# Mutating a helical minibinder against dynein light chain roadblock-type 1

The binder covered a largely hydrophobic β-sheet face of dynein light chain roadblock-type 1, bordered by charged side chains, loops and the target's N-terminal helix. Helices 1 and 2 of the 84-residue binder made most of the contacts. All structures and binding effects described here were computed, and none was measured.

Target sequence: MAEVEETLKRLQSQKGVQGIIVVNTEGIPIKSTMDNPTTTQYASLMHSFILKARSTVRDIDPQNDLTFLRIRSKKNEIMVAPDKDYFLIVIQNPTE

Starting binder: SEDEKILKAVFRIIFRPMFTVDDEDFEEFLQIMAQVAIEFSADFSKEEVIELLEEAYEEIRKEGGYKNEEAAEMFMEVVKSHFQ

Here is the predicted structure of the unmutated complex.
Amino acid sequence: MAEVEETLKRLQSQKGVQGIIVVNTEGIPIKSTMDNPTTTQYASLMHSFILKARSTVRDIDPQNDLTFLRIRSKKNEIMVAPDKDYFLIVIQNPTE
Amino acid sequence: SEDEKILKAVFRIIFRPMFTVDDEDFEEFLQIMAQVAIEFSADFSKEEVIELLEEAYEEIRKEGGYKNEEAAEMFMEVVKSHFQ
């Protein structure tokens, strides 16, 4: 029990998340920790990208479905994960 | 509510990859998703968080079952104990 609580506290204390955005299926941001211009840019671009990624995965294997997508760049990493009526977008720092 | 749906969606996103074998990338994923879950759960009571967590667990379990149910159950216990 104490080890498990310590592990969770370490997970909370690791500061890698720059932003979190939730977008509906139409690409409209409904929740964000970032400013409005940044939120709008990420929501629009990532909504388009994730839809293409989902269709690509399904076209290669119709029995498969995308669970999440990670985009690593020089400055950050962007994770996008679909779930029912939402796309979750997480922007994170490069690892230490 | 909308906020409840969002939190449950986050929990489902966490549980869904537990159909795969654990590796170093999965631990990093869990670290990130724990931060996200904490962010979205801040305005909920302990009872609400546990209810949504259990609902998300069951929804994913019904979709195909967990390859690693022990890990999923342990994660559930960690979250529940955190909100005590």

Each variant was built on, and compared with, the working design, meaning the best one up to that point. Mutations always refer to the binder.

## 1. I6N/I13W/F29I/E59Y

With I6N/I13W/F29I/E59Y, the modelled interaction got much weaker, and no reliable pose emerged. Binder Ile6 had rested on target Val22, Lys31 and Tyr86, and Ile13 on target Ala81, Asp83 and Leu88. Polar asparagine and bulky tryptophan may have suited these sites poorly, but the mutations at 29 and 59 also replaced interface residues.

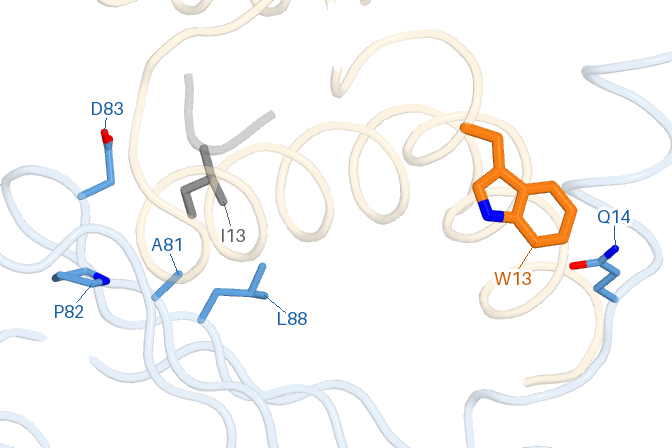
I13W laid onto the earlier pose near target Ala81, Asp83 and Leu88, with the old side chain gray, the new one orange and target residues blue. These views use one predicted model apiece and draw its polar contacts as dashes; the discussion ignores those that don't recur across predictions.

## 2. R16H/I32R

R16H/I32R was expected to be a weaker binder. His16 kept contact with target Thr67 but lost arginine's salt bridge to Asp83. Arg32 paired with target Glu77 and left Val90, while binder Glu28 lost its bridge to target Arg70. The new charge pair apparently did not repay these losses.

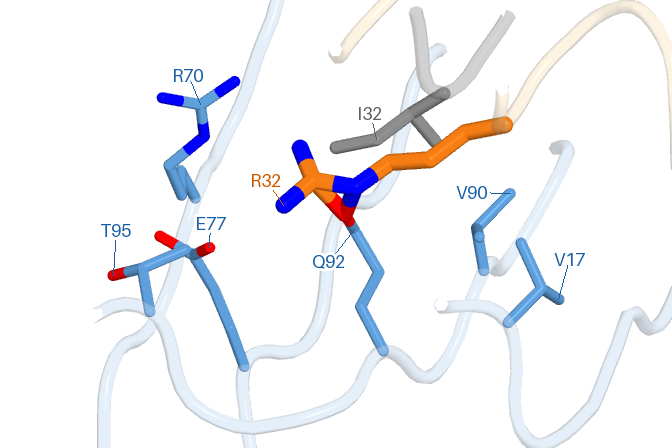
I32R beside target Glu77, Val90 and Gln92.

## 3. Q31M/I32L

Q31M/I32L weakened the modelled interaction. Met31 still lay against target Leu11, and Leu32 against target Val90 and Gln92. Target Leu88 traded binder Met33 for Phe40, but the contacts offered no clear explanation.

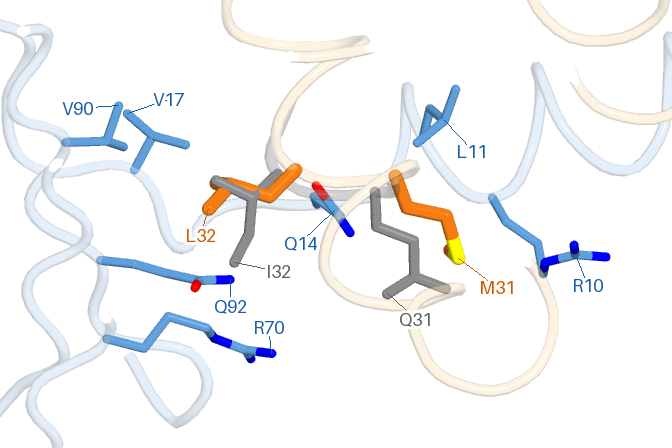
I32L and Q31M near target Leu11, Val90 and Gln92.

## 4. K5R/F40M

K5R/F40M left predicted binding about level. Arg5 only grazed target Tyr86, and Met40 kept target Ile20 while giving up Val22 and Lys31. Helix 1 picked up contacts with target Ile30, Pro82 and Leu88, perhaps offsetting losses along helix 2.

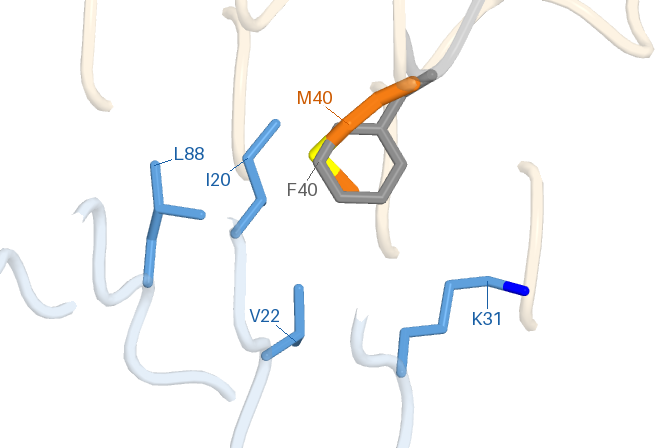
F40M with target Ile20, Val22 and Lys31.

## 5. F26K/I32T/E39T/K62P

The modelled interaction got stronger with F26K/I32T/E39T/K62P, which became the working design. Thr32 gave up target Val90 but hydrogen-bonded to Gln92, a plausible match of polar groups. Thr39 stayed on target Ile20, placing a neutral side chain against this hydrophobic residue. Positions 26 and 62 made no lasting target contact, and no single mutation could be credited.

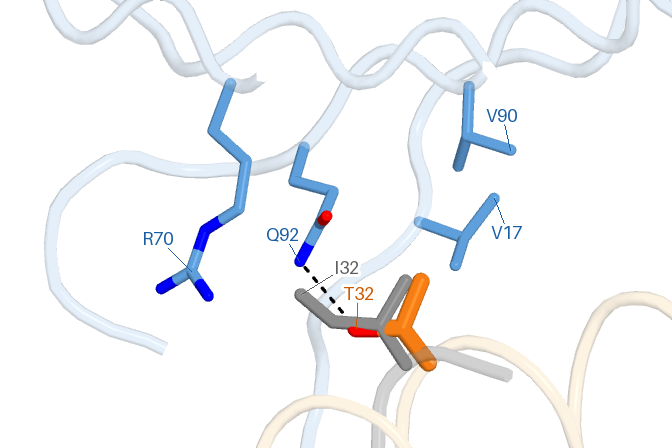
I32T next to target Val90 and Gln92.

## 6. E28L/Q31Y

E28L/Q31Y gave a weaker predicted binder. Leu28 touched target Thr95 but could not form glutamate's salt bridges to Arg70 and Arg72. Tyr31 hydrogen-bonded to the target backbone at Arg10, Leu11 and Gln14, so added contacts did not guarantee a gain.

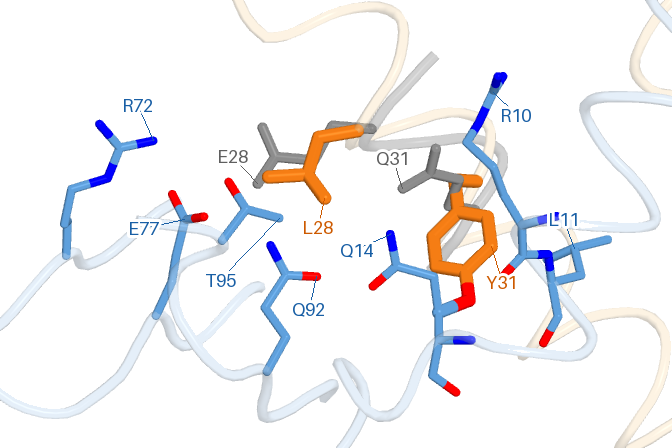
Q31Y and E28L near target Arg10, Leu11, Gln14, Arg72 and Thr95.

## 7. R12K/R16L

R12K/R16L was expected to bind far more weakly, and its placement was uncertain. Both arginines had formed salt bridges with target Asp83. Leucine has no charge, and lysine lacks the guanidinium group that can hold a carboxylate with paired hydrogen bonds, which may explain the drop.

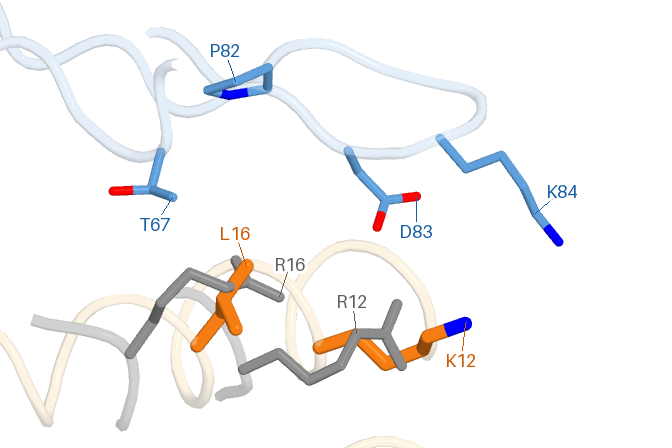
R12K and R16L around target Thr67, Asp83 and Lys84.

## 8. E2R/I6K/R16E/F29W

E2R/I6K/R16E/F29W made the modelled interaction much weaker and yielded no dependable pose. In the earlier arrangement, Lys6 would have brought charge into a hydrophobic site beside target Lys31, and Glu16 would have faced acidic target Asp83. Either could have hurt, as could the other two mutations.

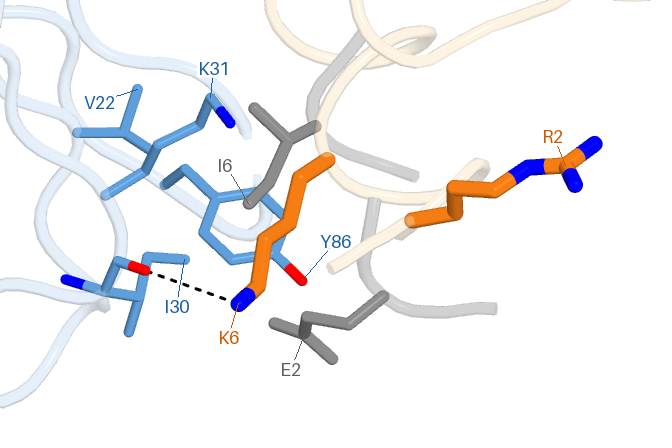
I6K and E2R near target Val22, Ile30, Lys31 and Tyr86.

## 9. M33F/F40M

M33F/F40M was expected to be a stronger binder and was carried forward. Phe33 kept target Met79 but left Leu88, while Met40 kept target Ile20 and Lys31 but left Val22. Contacts were lost overall, so they did not explain the gain. F40M had also appeared in the neutral variant 4, hinting that Phe33 or the pairing mattered.

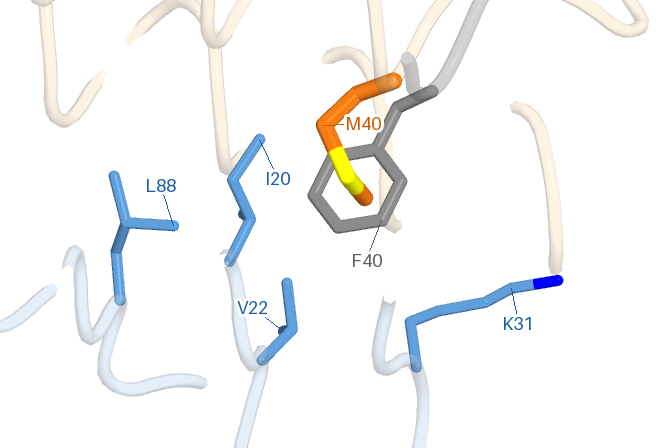
F40M beside target Ile20, Val22 and Lys31.

## 10. P17V/M74E

P17V/M74E strengthened the modelled interaction and became the working design. Binder Val17 met target Phe68 as proline had, while Glu74 sat near the like-charged target Glu3. Binder Ile6, Val10 and Phe29 gained contacts with target Val22, Leu88 and Arg70, respectively. Restoring a backbone NH may have let helix 1 settle better, though P17V was not tried alone.

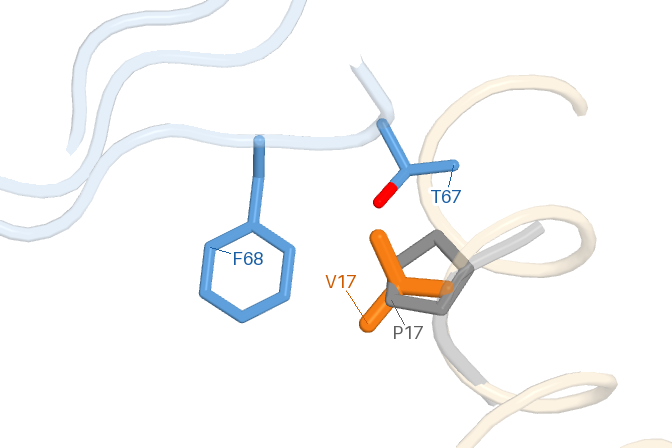
P17V with target Thr67 and Phe68.

## 11. E28Y/F29M

Predicted binding hardly moved with E28Y/F29M. Tyr28 exchanged the salt bridge to target Arg70 for a hydrogen bond to Glu77, and Met29 added target Met79. Binder Asp25 took over the Arg70 pairing, possibly compensating.

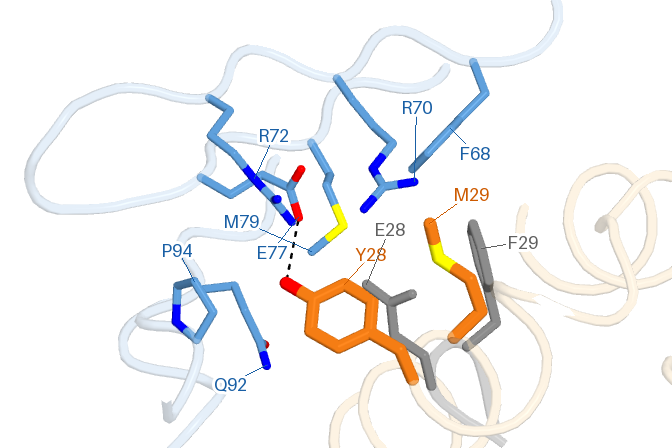
E28Y and F29M among target Phe68, Arg70, Glu77 and Met79.

## 12. Q31L/E77R

Q31L/E77R was expected to bind about as well as the working design. Leu31 added target Arg10 to its Leu11 contact. Binder position 77 remained peripheral, only brushing target Val4 with either charge.

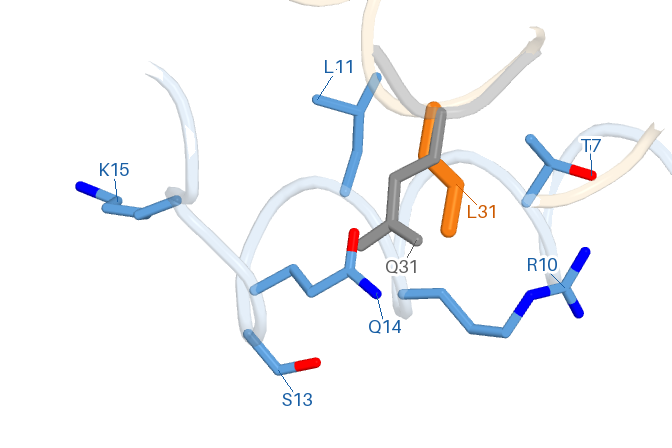
Q31L near target Arg10 and Leu11.

## 13. E2Y/A34S

The modelled interaction held steady with E2Y/A34S. Tyr2 skimmed target Ile30 and Tyr86, and Ser34 scarcely reached target Leu11. Both seemed too marginal to matter.

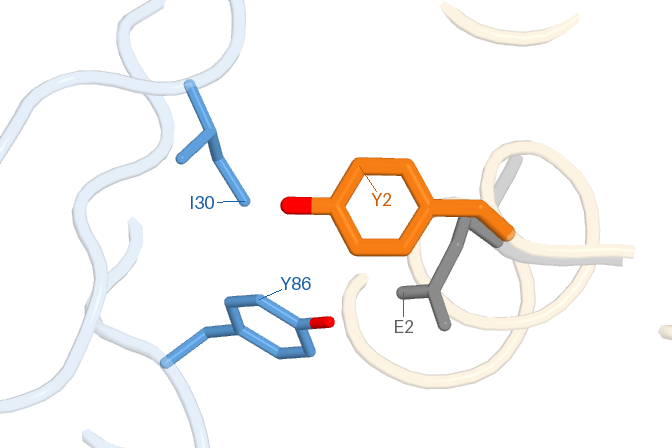
E2Y beside target Ile30 and Tyr86.

## 14. R12D/E28D/I38M/M40T

R12D/E28D/I38M/M40T was expected to be a weaker binder. Asp12 turned a salt bridge with target Asp83 into a like-charge encounter. The shorter Asp28 kept target Arg70 but lost Thr95, Thr40 largely withdrew from target Ile20, and Met38 stayed peripheral. The charge reversal was a likely contributor.

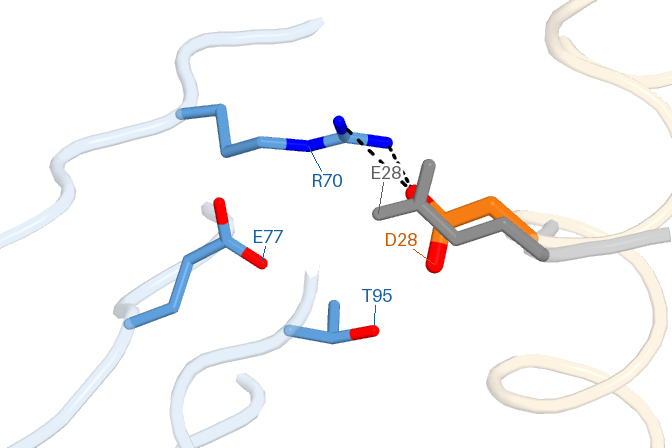
E28D with target Arg70, Glu77 and Thr95.

## 15. Q31L/A34S

Q31L/A34S made little difference to the modelled interaction. Leu31 again lay on target Arg10 and Leu11, and Ser34 also met Leu11. Extra contact with this target helix brought no evident benefit.

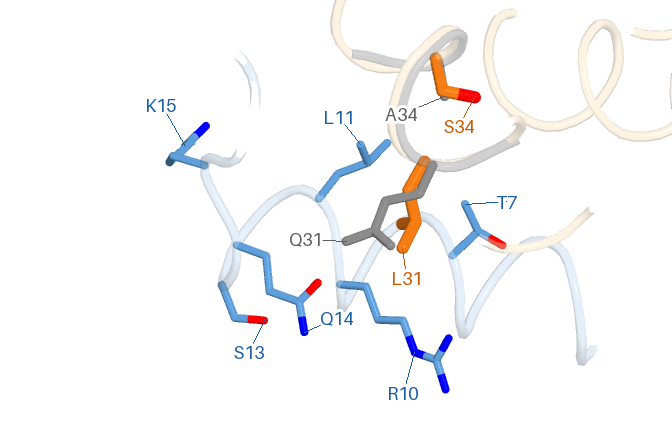
Q31L and A34S near target Arg10 and Leu11.

## 16. V10N/L30E

With V10N/L30E, the modelled interaction got much weaker. Asn10 almost lost valine's contact with target Leu88, and binder Ile6 came off target Val22. A polar amide probably suited this hydrophobic patch badly. Leu30 had made no steady target contact, so Glu30 may instead have disturbed the binder's own packing.

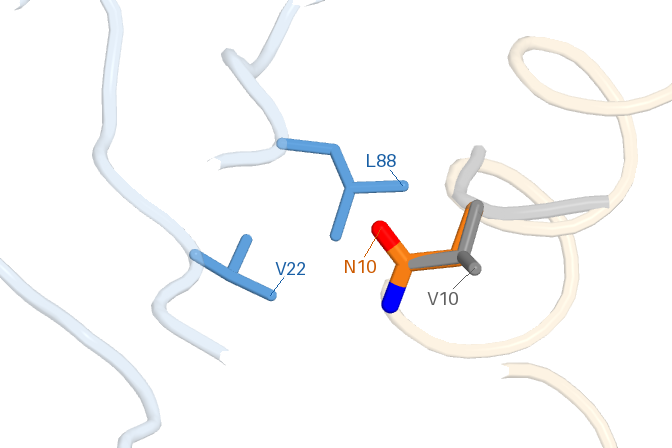
V10N facing target Val22 and Leu88.

## 17. I6V/E28R/Q31L/S81E

I6V/E28R/Q31L/S81E left predicted strength essentially unchanged. Val6 retained target Val22 and Tyr86, suggesting that a smaller hydrophobe sufficed. Arg28 paired with target Glu77 but approached Arg70 and Arg72. Leu31 touched target Arg10, and Glu81 reached target Val4 and Leu8.

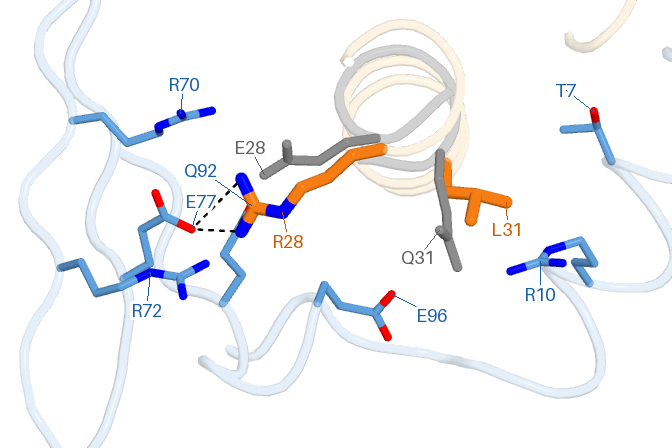
E28R and Q31L near target Arg10, Arg70, Arg72 and Glu77.

## 18. E28R/A34S

E28R/A34S was expected to be neither stronger nor weaker. Arg28 again swapped salt-bridge partners, from target Arg70 to Glu77, while Ser34 grazed target Leu11. This mixed-charge patch appeared to accept either sign.

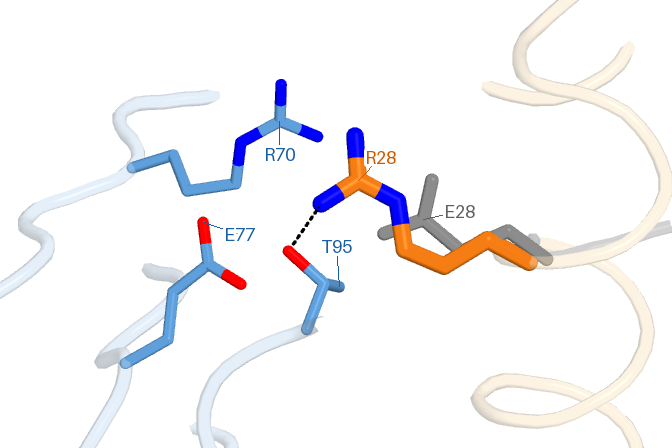
E28R among target Arg70, Glu77 and Thr95.

## 19. F29D/L30S/T32L/Q35V

F29D/L30S/T32L/Q35V gave a similar modelled strength, in a shifted pose. Asp29 took over target Arg70 from binder Glu28, and Ser30 stayed off the target. Leu32 and Val35 gave up hydrogen bonds, and both lay against target Val17, with Leu32 also reaching Met79. Hydrophobic contact may have balanced the lost polar bonds.

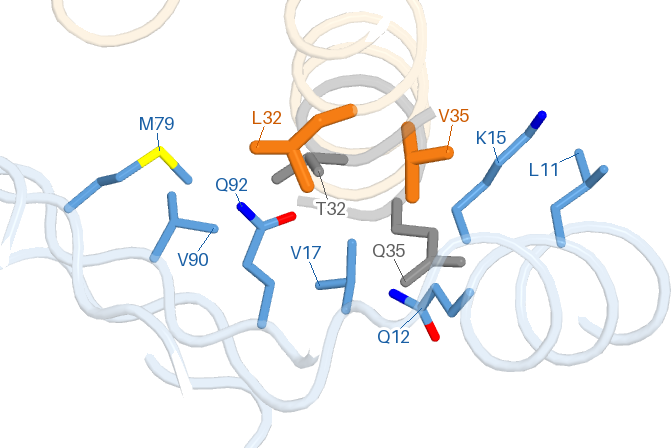
Q35V and T32L near target Val17, Met79 and Gln92.

## The final design

Variant 10 was the best overall, carrying P17V/F26K/I32T/M33F/E39T/F40M/K62P/M74E. It was expected to be a much stronger binder than the start, and its interface was predicted with confidence.

Final binder: SEDEKILKAVFRIIFRVMFTVDDEDKEEFLQTFAQVAITMSADFSKEEVIELLEEAYEEIRPEGGYKNEEAAEEFMEVVKSHFQ

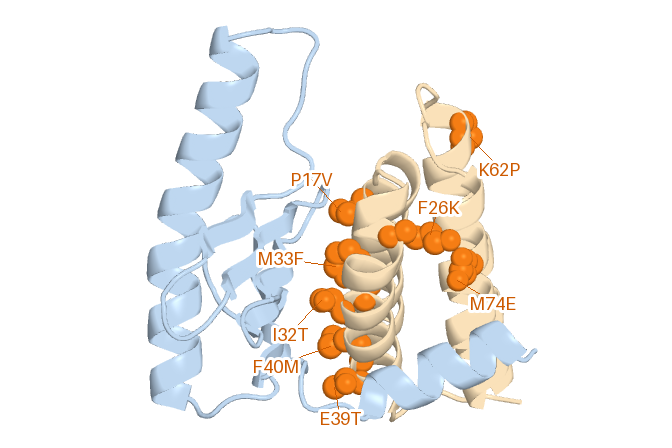
The final complex, with the target pale blue, the binder pale orange and side chains differing from the start as orange spheres.

## What the predictions favor

On helix 1, the predictions favored aliphatic side chains at binder positions 6, 10 and 13, covering target Val22, Tyr86 and Leu88, and valine at 17 against target Phe68. They also favored keeping binder Arg12 and Arg16 paired with target Asp83. Every variant that altered either arginine, or made position 6 or 10 polar, was predicted to be weaker, although each carried more than one mutation.

On helix 2, the favored combination placed Thr32 at target Gln92, Phe33 on target Met79, and Val36, Thr39 and Met40 around target Ile20. Position 28 accepted glutamate, arginine or tyrosine, each finding a polar partner, while binder positions 2, 34 and 77 tolerated the changes tried. The main things to avoid appeared to be polar groups on the hydrophobic face of helix 1 and acidic side chains opposite target Asp83.